User: A lone phenylalanine sits among aliphatic and acidic side chains on a helical patch of my target, the antigenic cell wall galactomannoprotein of Conoideocrella luteorostrata.

The target is: MLVKSVLGAAVFAATALADLTSVNNALIKINKDIGSLNTTINGWDGQLFSAIPILAQSWGLEGTIKSGTKTADSSGPLNFDETLVIADSTADVAISAHSILANMVATKPKFDKIIVGTPFALGILKNLRNETAALATSIISKVPAELQPIAKELVGGIDADFAAAVKTYGG

The starting minibinder is: NEEEKDEANQIRIKKYQKILKVIDKRIEKTEKKLAKADGDDAEALIAKLAHLNSLKPIYQRKVEALRA

How do they meet?

Advisor: All structures and binding changes here are computed, not measured. Residues numbered up to 68 below are the binder's, and those from 80 onward are the target's.

The binder's first helix lays Ala8 and Ile11 on target Ile95, Ile19 on Leu84, and Val22, Ile23 and Arg26 on that phenylalanine, Phe80. Arg12, Lys15, Lys18 and Arg26 form salt bridges with Asp92, Asp88, Glu153 and Glu146, respectively. From the second helix, His51 hydrogen-bonds to Asp81 and Tyr59 rests on Leu84. This design is our first reference, the running best against which each mutant is compared.

User: What does Val22Asn/Arg26Phe do?

Advisor: Predicted affinity falls sharply, and no reliable binding pose emerges. In the reference, Val22 nestles against target Phe80, Glu146 and Leu147, while Arg26 pairs with Glu146. Asparagine probably suits that greasy spot poorly, and phenylalanine cannot form the salt bridge. Either could be responsible.

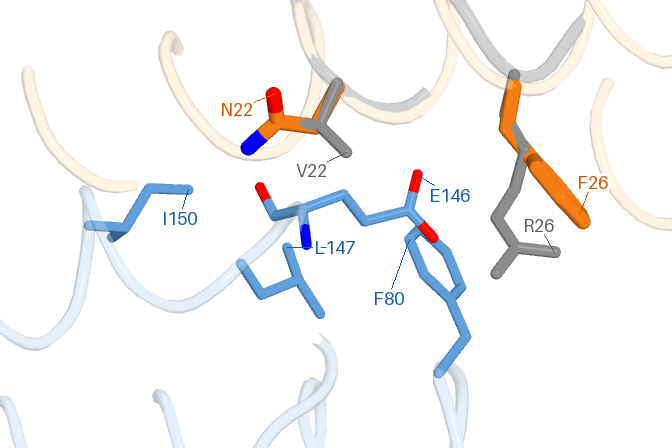
Val22Asn/Arg26Phe overlaid on the reference pose, with old side chains gray, new ones orange, and target Phe80, Glu146, Leu147 and Ile150 blue. Here and below, any dashes link polar atoms that lie close in one sampled model; some don't hold up in repeat predictions, and the text doesn't count them.

User: And Ala8Val/Ile19Leu/Ile23Lys/Leu52Met?

Advisor: This mutant underperforms badly in silico, with no trustworthy placement. Lysine puts a charge where Ile23 meets target Phe80, a plausible cost. However, the side chains facing Ile95 and Leu84 also change shape, so the cause stays open.

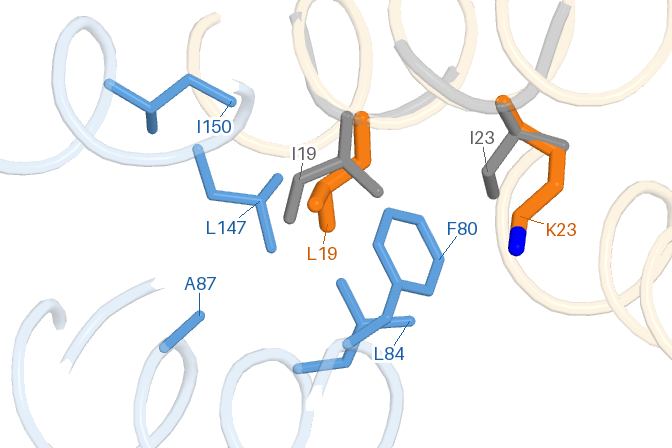
Ile19Leu/Ile23Lys overlaid near target Phe80, Leu84 and Leu147.

User: How about Lys18Arg/Ile19Val/Leu52Asn/Lys62Arg?

Advisor: The predicted effect is positive, and this becomes the reference. Arg62 makes a salt bridge with target Asp88, which lysine only grazes, although Tyr16 loses its hydrogen bond there. Arg18 keeps the Glu153 bridge, Val19 still meets Leu84, and position 52 stays peripheral. The added bridge may explain the gain, but it comes with three other mutations.

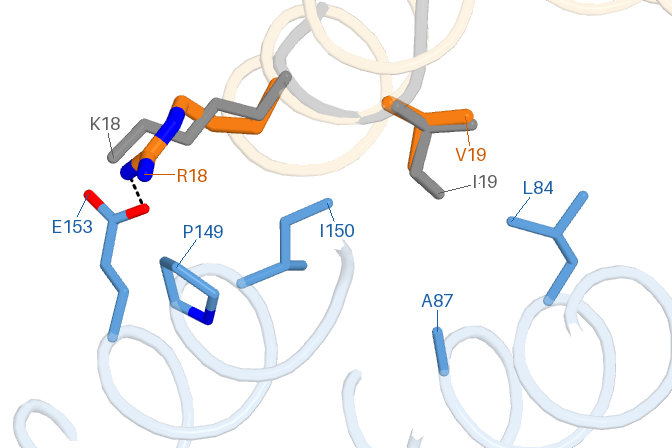
Lys18Arg/Ile19Val beside target Leu84, Ile150 and Glu153.

User: What happens with Glu7Ala/Arg62Tyr?

Advisor: Predicted affinity drops steeply, leaving the pose uncertain. Alanine cannot supply Glu7's hydrogen bond to target His98, and tyrosine lacks the charge that pairs Arg62 with Asp88. The two losses cannot be weighed separately here.

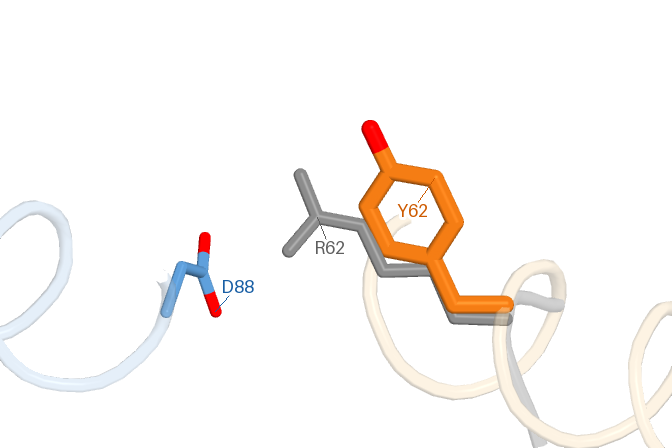
Arg62Tyr overlaid next to target Asp88.

User: And Arg18Gln/Lys21Gly?

Advisor: Predicted affinity is essentially unchanged, so the reference stays. Gln18 still lies against target Ile150 and replaces the Glu153 salt bridge with a hydrogen bond, suggesting that charge is optional there. Position 21 has no lasting target contact in either form.

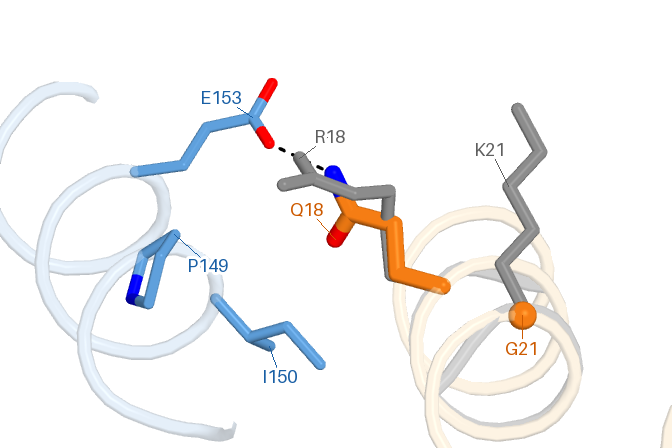
Arg18Gln/Lys21Gly with target Pro149, Ile150 and Glu153.

User: What about Ile11Val/Tyr16Phe?

Advisor: The predicted effect is strongly negative, with no dependable pose. Valine shortens a side chain resting on target Ile95, and phenylalanine removes the hydroxyl from a residue that only brushes Asp88 in this reference. These contacts do not readily explain so large a fall.

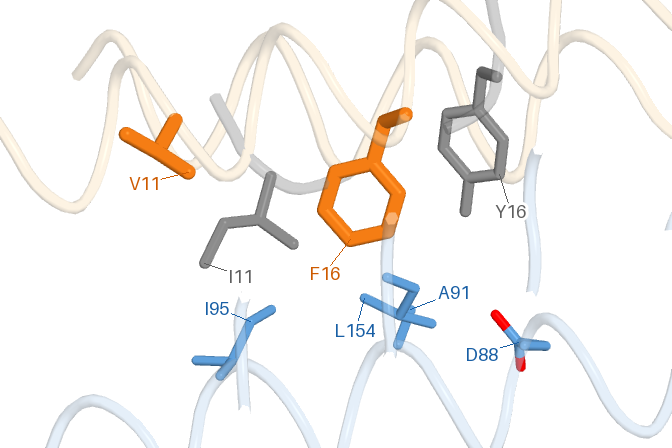
Ile11Val/Tyr16Phe near target Asp88, Ala91 and Ile95.

User: How does Ile11Phe/Arg12Glu/Lys14Tyr fare?

Advisor: It underperforms by a wide margin in silico and cannot be placed reliably. In the reference, Arg12 pairs with target Asp92 and Lys14 with Glu153. Both positive charges disappear, and Glu12 may repel Asp92. The bulky Phe11 might also crowd Ile95.

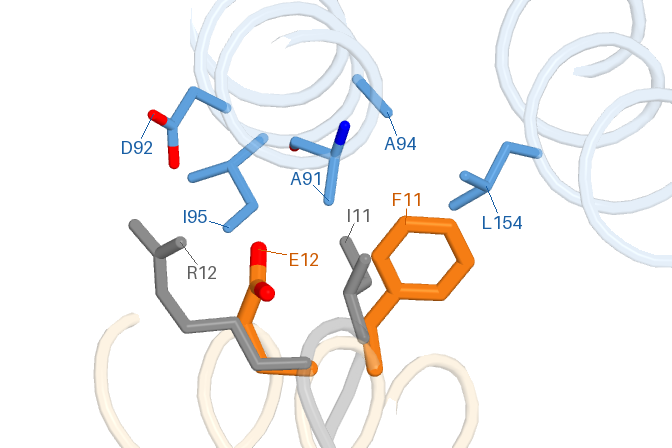
Ile11Phe/Arg12Glu overlaid by target Asp92, Ala94 and Ile95.

User: And Glu7Leu/Ile11Gly/Arg12Gln/Asn52His?

Advisor: Predicted affinity falls a long way, and the binding mode is unresolved. Glycine leaves no side chain to cover target Ile95 and may loosen the helix. Gln12 cannot form a salt bridge with Asp92, nor can the Leu7 side chain hydrogen-bond to His98. Any of these could contribute.

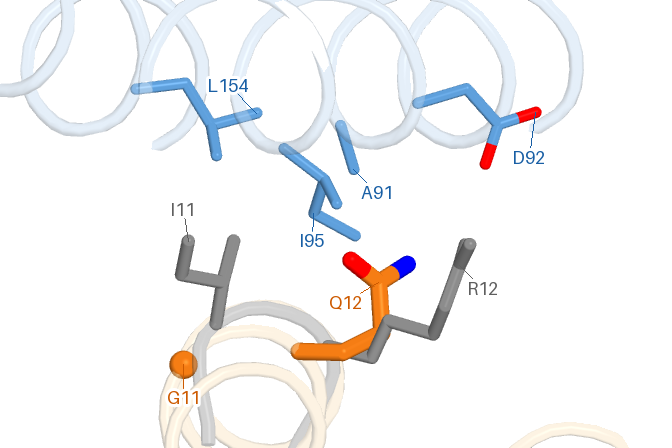
Ile11Gly/Arg12Gln overlaid near target Ala91, Asp92 and Ile95.

User: What does Ala8Pro/Tyr16Ile/Arg26Ile do?

Advisor: It has a large negative predicted effect and yields no convincing pose. Proline probably disturbs the helix where Ala8 meets target Ile95. Ile26 gives up the charge that pairs with Glu146, while Ile16 removes a ring near Asp88.

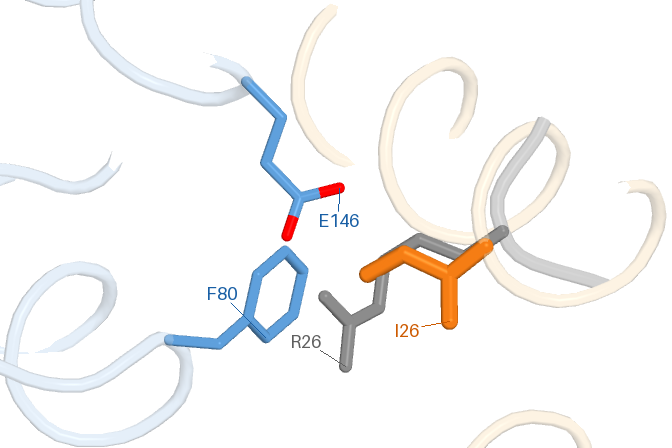
Arg26Ile overlaid beside target Phe80 and Glu146.

User: How about Arg18Gln/Val19Ile?

Advisor: Predicted affinity rises, and both mutations enter the reference. Gln18 keeps the contact with target Ile150 and trades the Glu153 salt bridge for a hydrogen bond. Ile19, the starting residue, sits on Leu84 as valine does. Since Arg18Gln is neutral alongside Lys21Gly, isoleucine's extra carbon may provide the gain through fuller packing, though no mutant tests it alone.

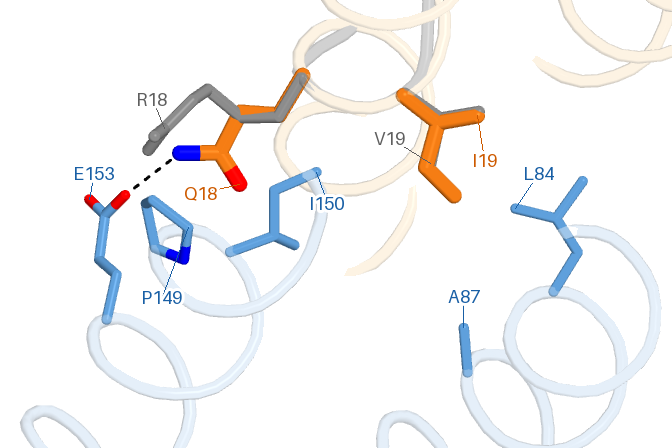
Arg18Gln/Val19Ile with target Leu84, Ala87, Ile150 and Glu153.

User: What happens with Glu7Ile/Ile11Met/Lys15Leu?

Advisor: This mutant outperforms the reference in silico and replaces it. Met11 reaches target Ala94 as well as Ile95. Leu15 keeps the Ala87 contact but gives up Ala91 and the Asp88 salt bridge. Arg12 leaves Ile95 and now pairs with Asp88 as well as Asp92, while Ile7 only skims His98. Broader packing at position 11 and the new role of Arg12 may outweigh the lost contacts, and the His98 hydrogen bond looks dispensable in this setting.

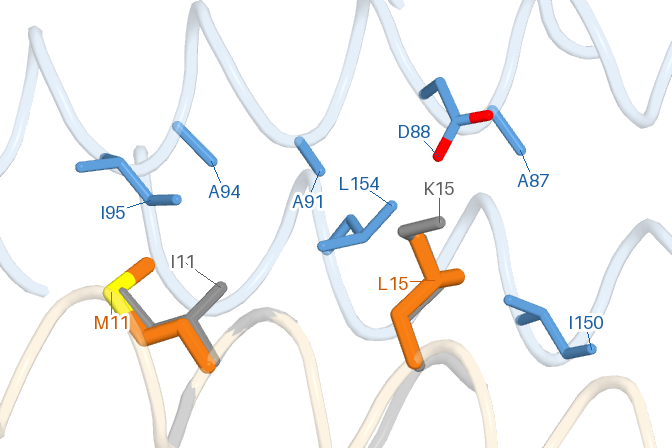
Ile11Met/Lys15Leu among target Ala87, Asp88, Ala94 and Ile95.

User: And Ile19Val/Tyr59Ser/Arg62Ile?

Advisor: A steep fall in predicted affinity follows. Val19 still touches target Leu84, but Ser59 no longer reaches it, and Ile62 loses the Asp88 bridge. Leu15 also slips off Ala87, although Arg12 regains Ile95. The second helix seems to lose much of its hold.

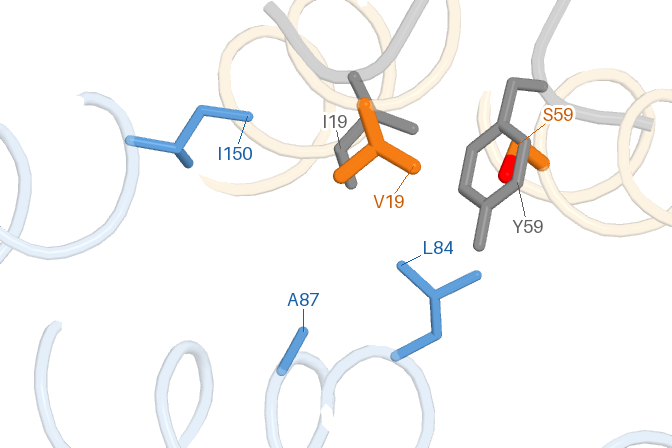
Ile19Val/Tyr59Ser near target Leu84, Ala87 and Ile150.

User: What about Asn1Ser/Lys25Arg/Lys29Arg?

Advisor: The predicted effect is neutral, and these mutations are not kept. Positions 1 and 25 make no stable target contact before or after. Arg29 gains a salt bridge with target Glu146, which perhaps adds little because Arg26 already pairs with that acid.

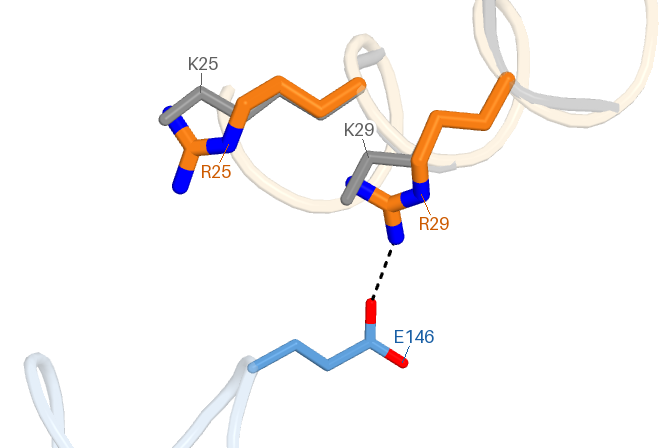
Lys25Arg/Lys29Arg with target Glu146.

User: How does Tyr16Phe/Ile23Leu/Arg26Tyr fare?

Advisor: In silico it underperforms heavily, without a credible pose. Tyr16 hydrogen-bonds to target Asp88 again in the current reference, which phenylalanine cannot do. Tyr26 forfeits the Glu146 salt bridge, and both it and Leu23 reshape the surface offered to Phe80.

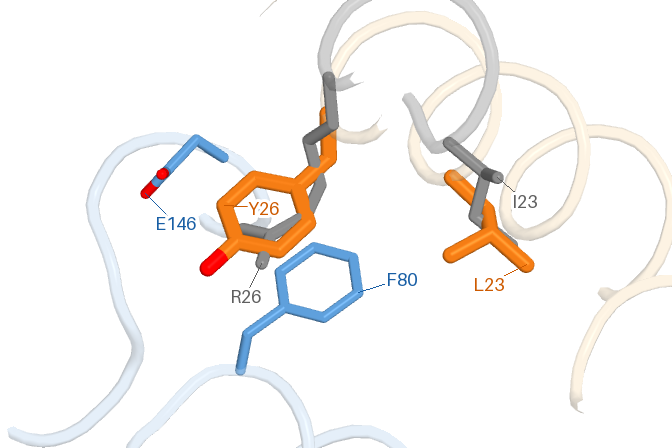
Ile23Leu/Arg26Tyr beside target Phe80 and Glu146.

User: And Glu2Ala/Lys25Arg/Ala68Gln?

Advisor: Predicted affinity holds about level, so the reference stands. None of these positions engages the target consistently, with either the old or the new side chain, which fits the result.

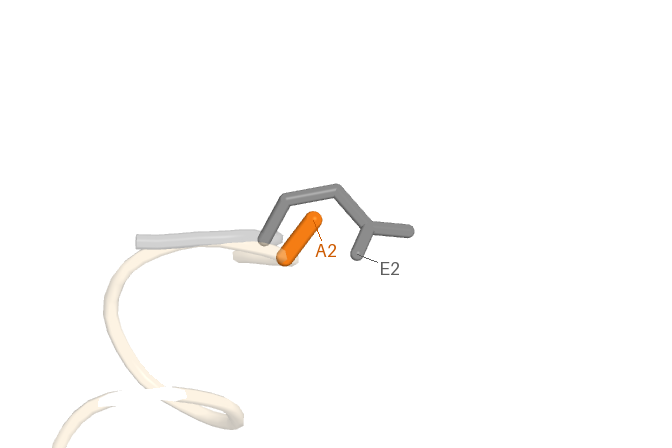
Glu2Ala, with no target residue near enough to draw.

User: What does Met11Ala/Arg26Lys/Leu55Tyr do?

Advisor: The predicted effect is negative. Ala11 keeps target Ile95 but loses Ala94. Lys26 preserves the Phe80 contact and Glu146 bridge, though Val22 loses touch with Glu146. Tyr55 turns glancing contacts into packing against Asp81 and Leu84, plus a hydrogen bond to Asp81. Those additions apparently fail to offset the changes on the first helix.

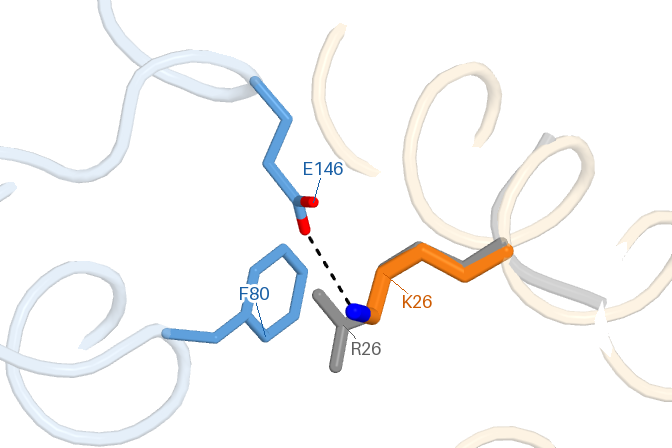
Arg26Lys next to target Phe80 and Glu146.

User: How about Gln18Met/Arg26His?

Advisor: Predicted affinity falls. Met18 lies against target Ile150 and Glu153 but loses the hydrogen bond, while Lys14 gains packing on Glu153. His26 still meets Phe80, with a hydrogen bond to Glu146 in place of the salt bridge. Weaker polar pairing with both glutamates is a plausible cause.

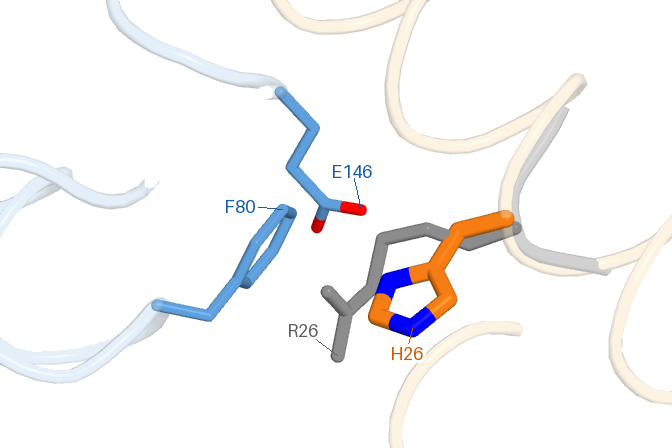
Arg26His with target Phe80 and Glu146.

User: And Met11His/Tyr59Val?

Advisor: The mutant underperforms greatly in silico. The more polar His11 has no lasting contact where methionine covers target Ala94 and Ile95, and the short Val59 scarcely reaches Leu84. Losing hydrophobic cover at two separate spots probably explains the fall.

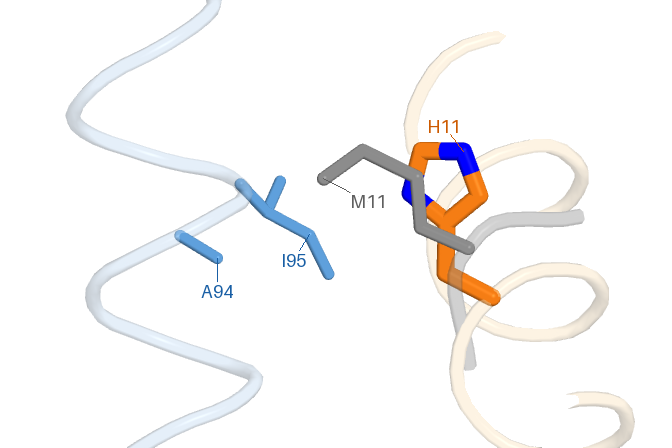
Met11His near target Ala94 and Ile95.

User: Which design is best overall?

Advisor: The reference established by Glu7Ile/Ile11Met/Lys15Leu, which far outperforms the start in silico and has a confidently modelled interface. Relative to the start, it carries Glu7Ile/Ile11Met/Lys15Leu/Lys18Gln/Leu52Asn/Lys62Arg.

Its sequence is: NEEEKDIANQMRIKLYQQILKVIDKRIEKTEKKLAKADGDDAEALIAKLAHNNSLKPIYQRRVEALRA

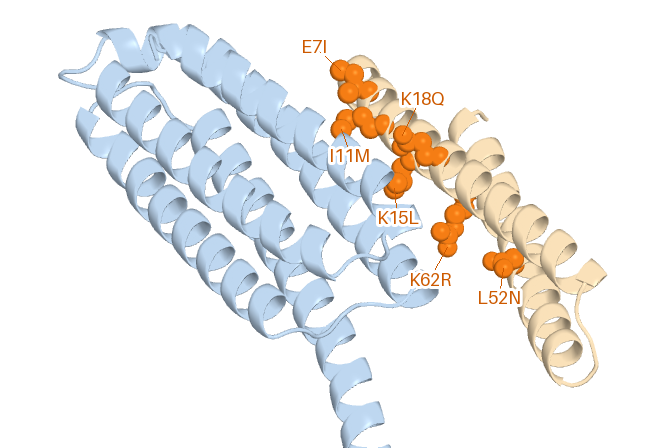
The whole complex, with the target pale blue, the binder pale orange and side chains that differ from the start as orange spheres.

User: So what does this target want from a binder?

Advisor: The predictions favor a hydrophobic stripe bordered by partners for the target's acids, though every mutant combines mutations, so individual preferences are inferred. Along the stripe, they favor Ala8 and a long, nonpolar Met11 at target Ile95, Leu15 at Ala87, Ile19 and a large Tyr59 at Leu84, and aliphatic Val22 and Ile23 at Phe80.

At the borders, they favor arginine at binder positions 12 and 62 for target Asp92 and Asp88, and at 26 for Glu146. Lys14 pairs with Glu153, while Tyr16, Gln18 and His51 supply hydrogen bonds to Asp88, Glu153 and Asp81.

They argue against shrinking positions 11 or 59, putting polar residues at 22 or 23, replacing those three arginines or Tyr16, and placing proline in the first helix. Changes away from the interface, or a second bridge to Glu146, bring little predicted benefit.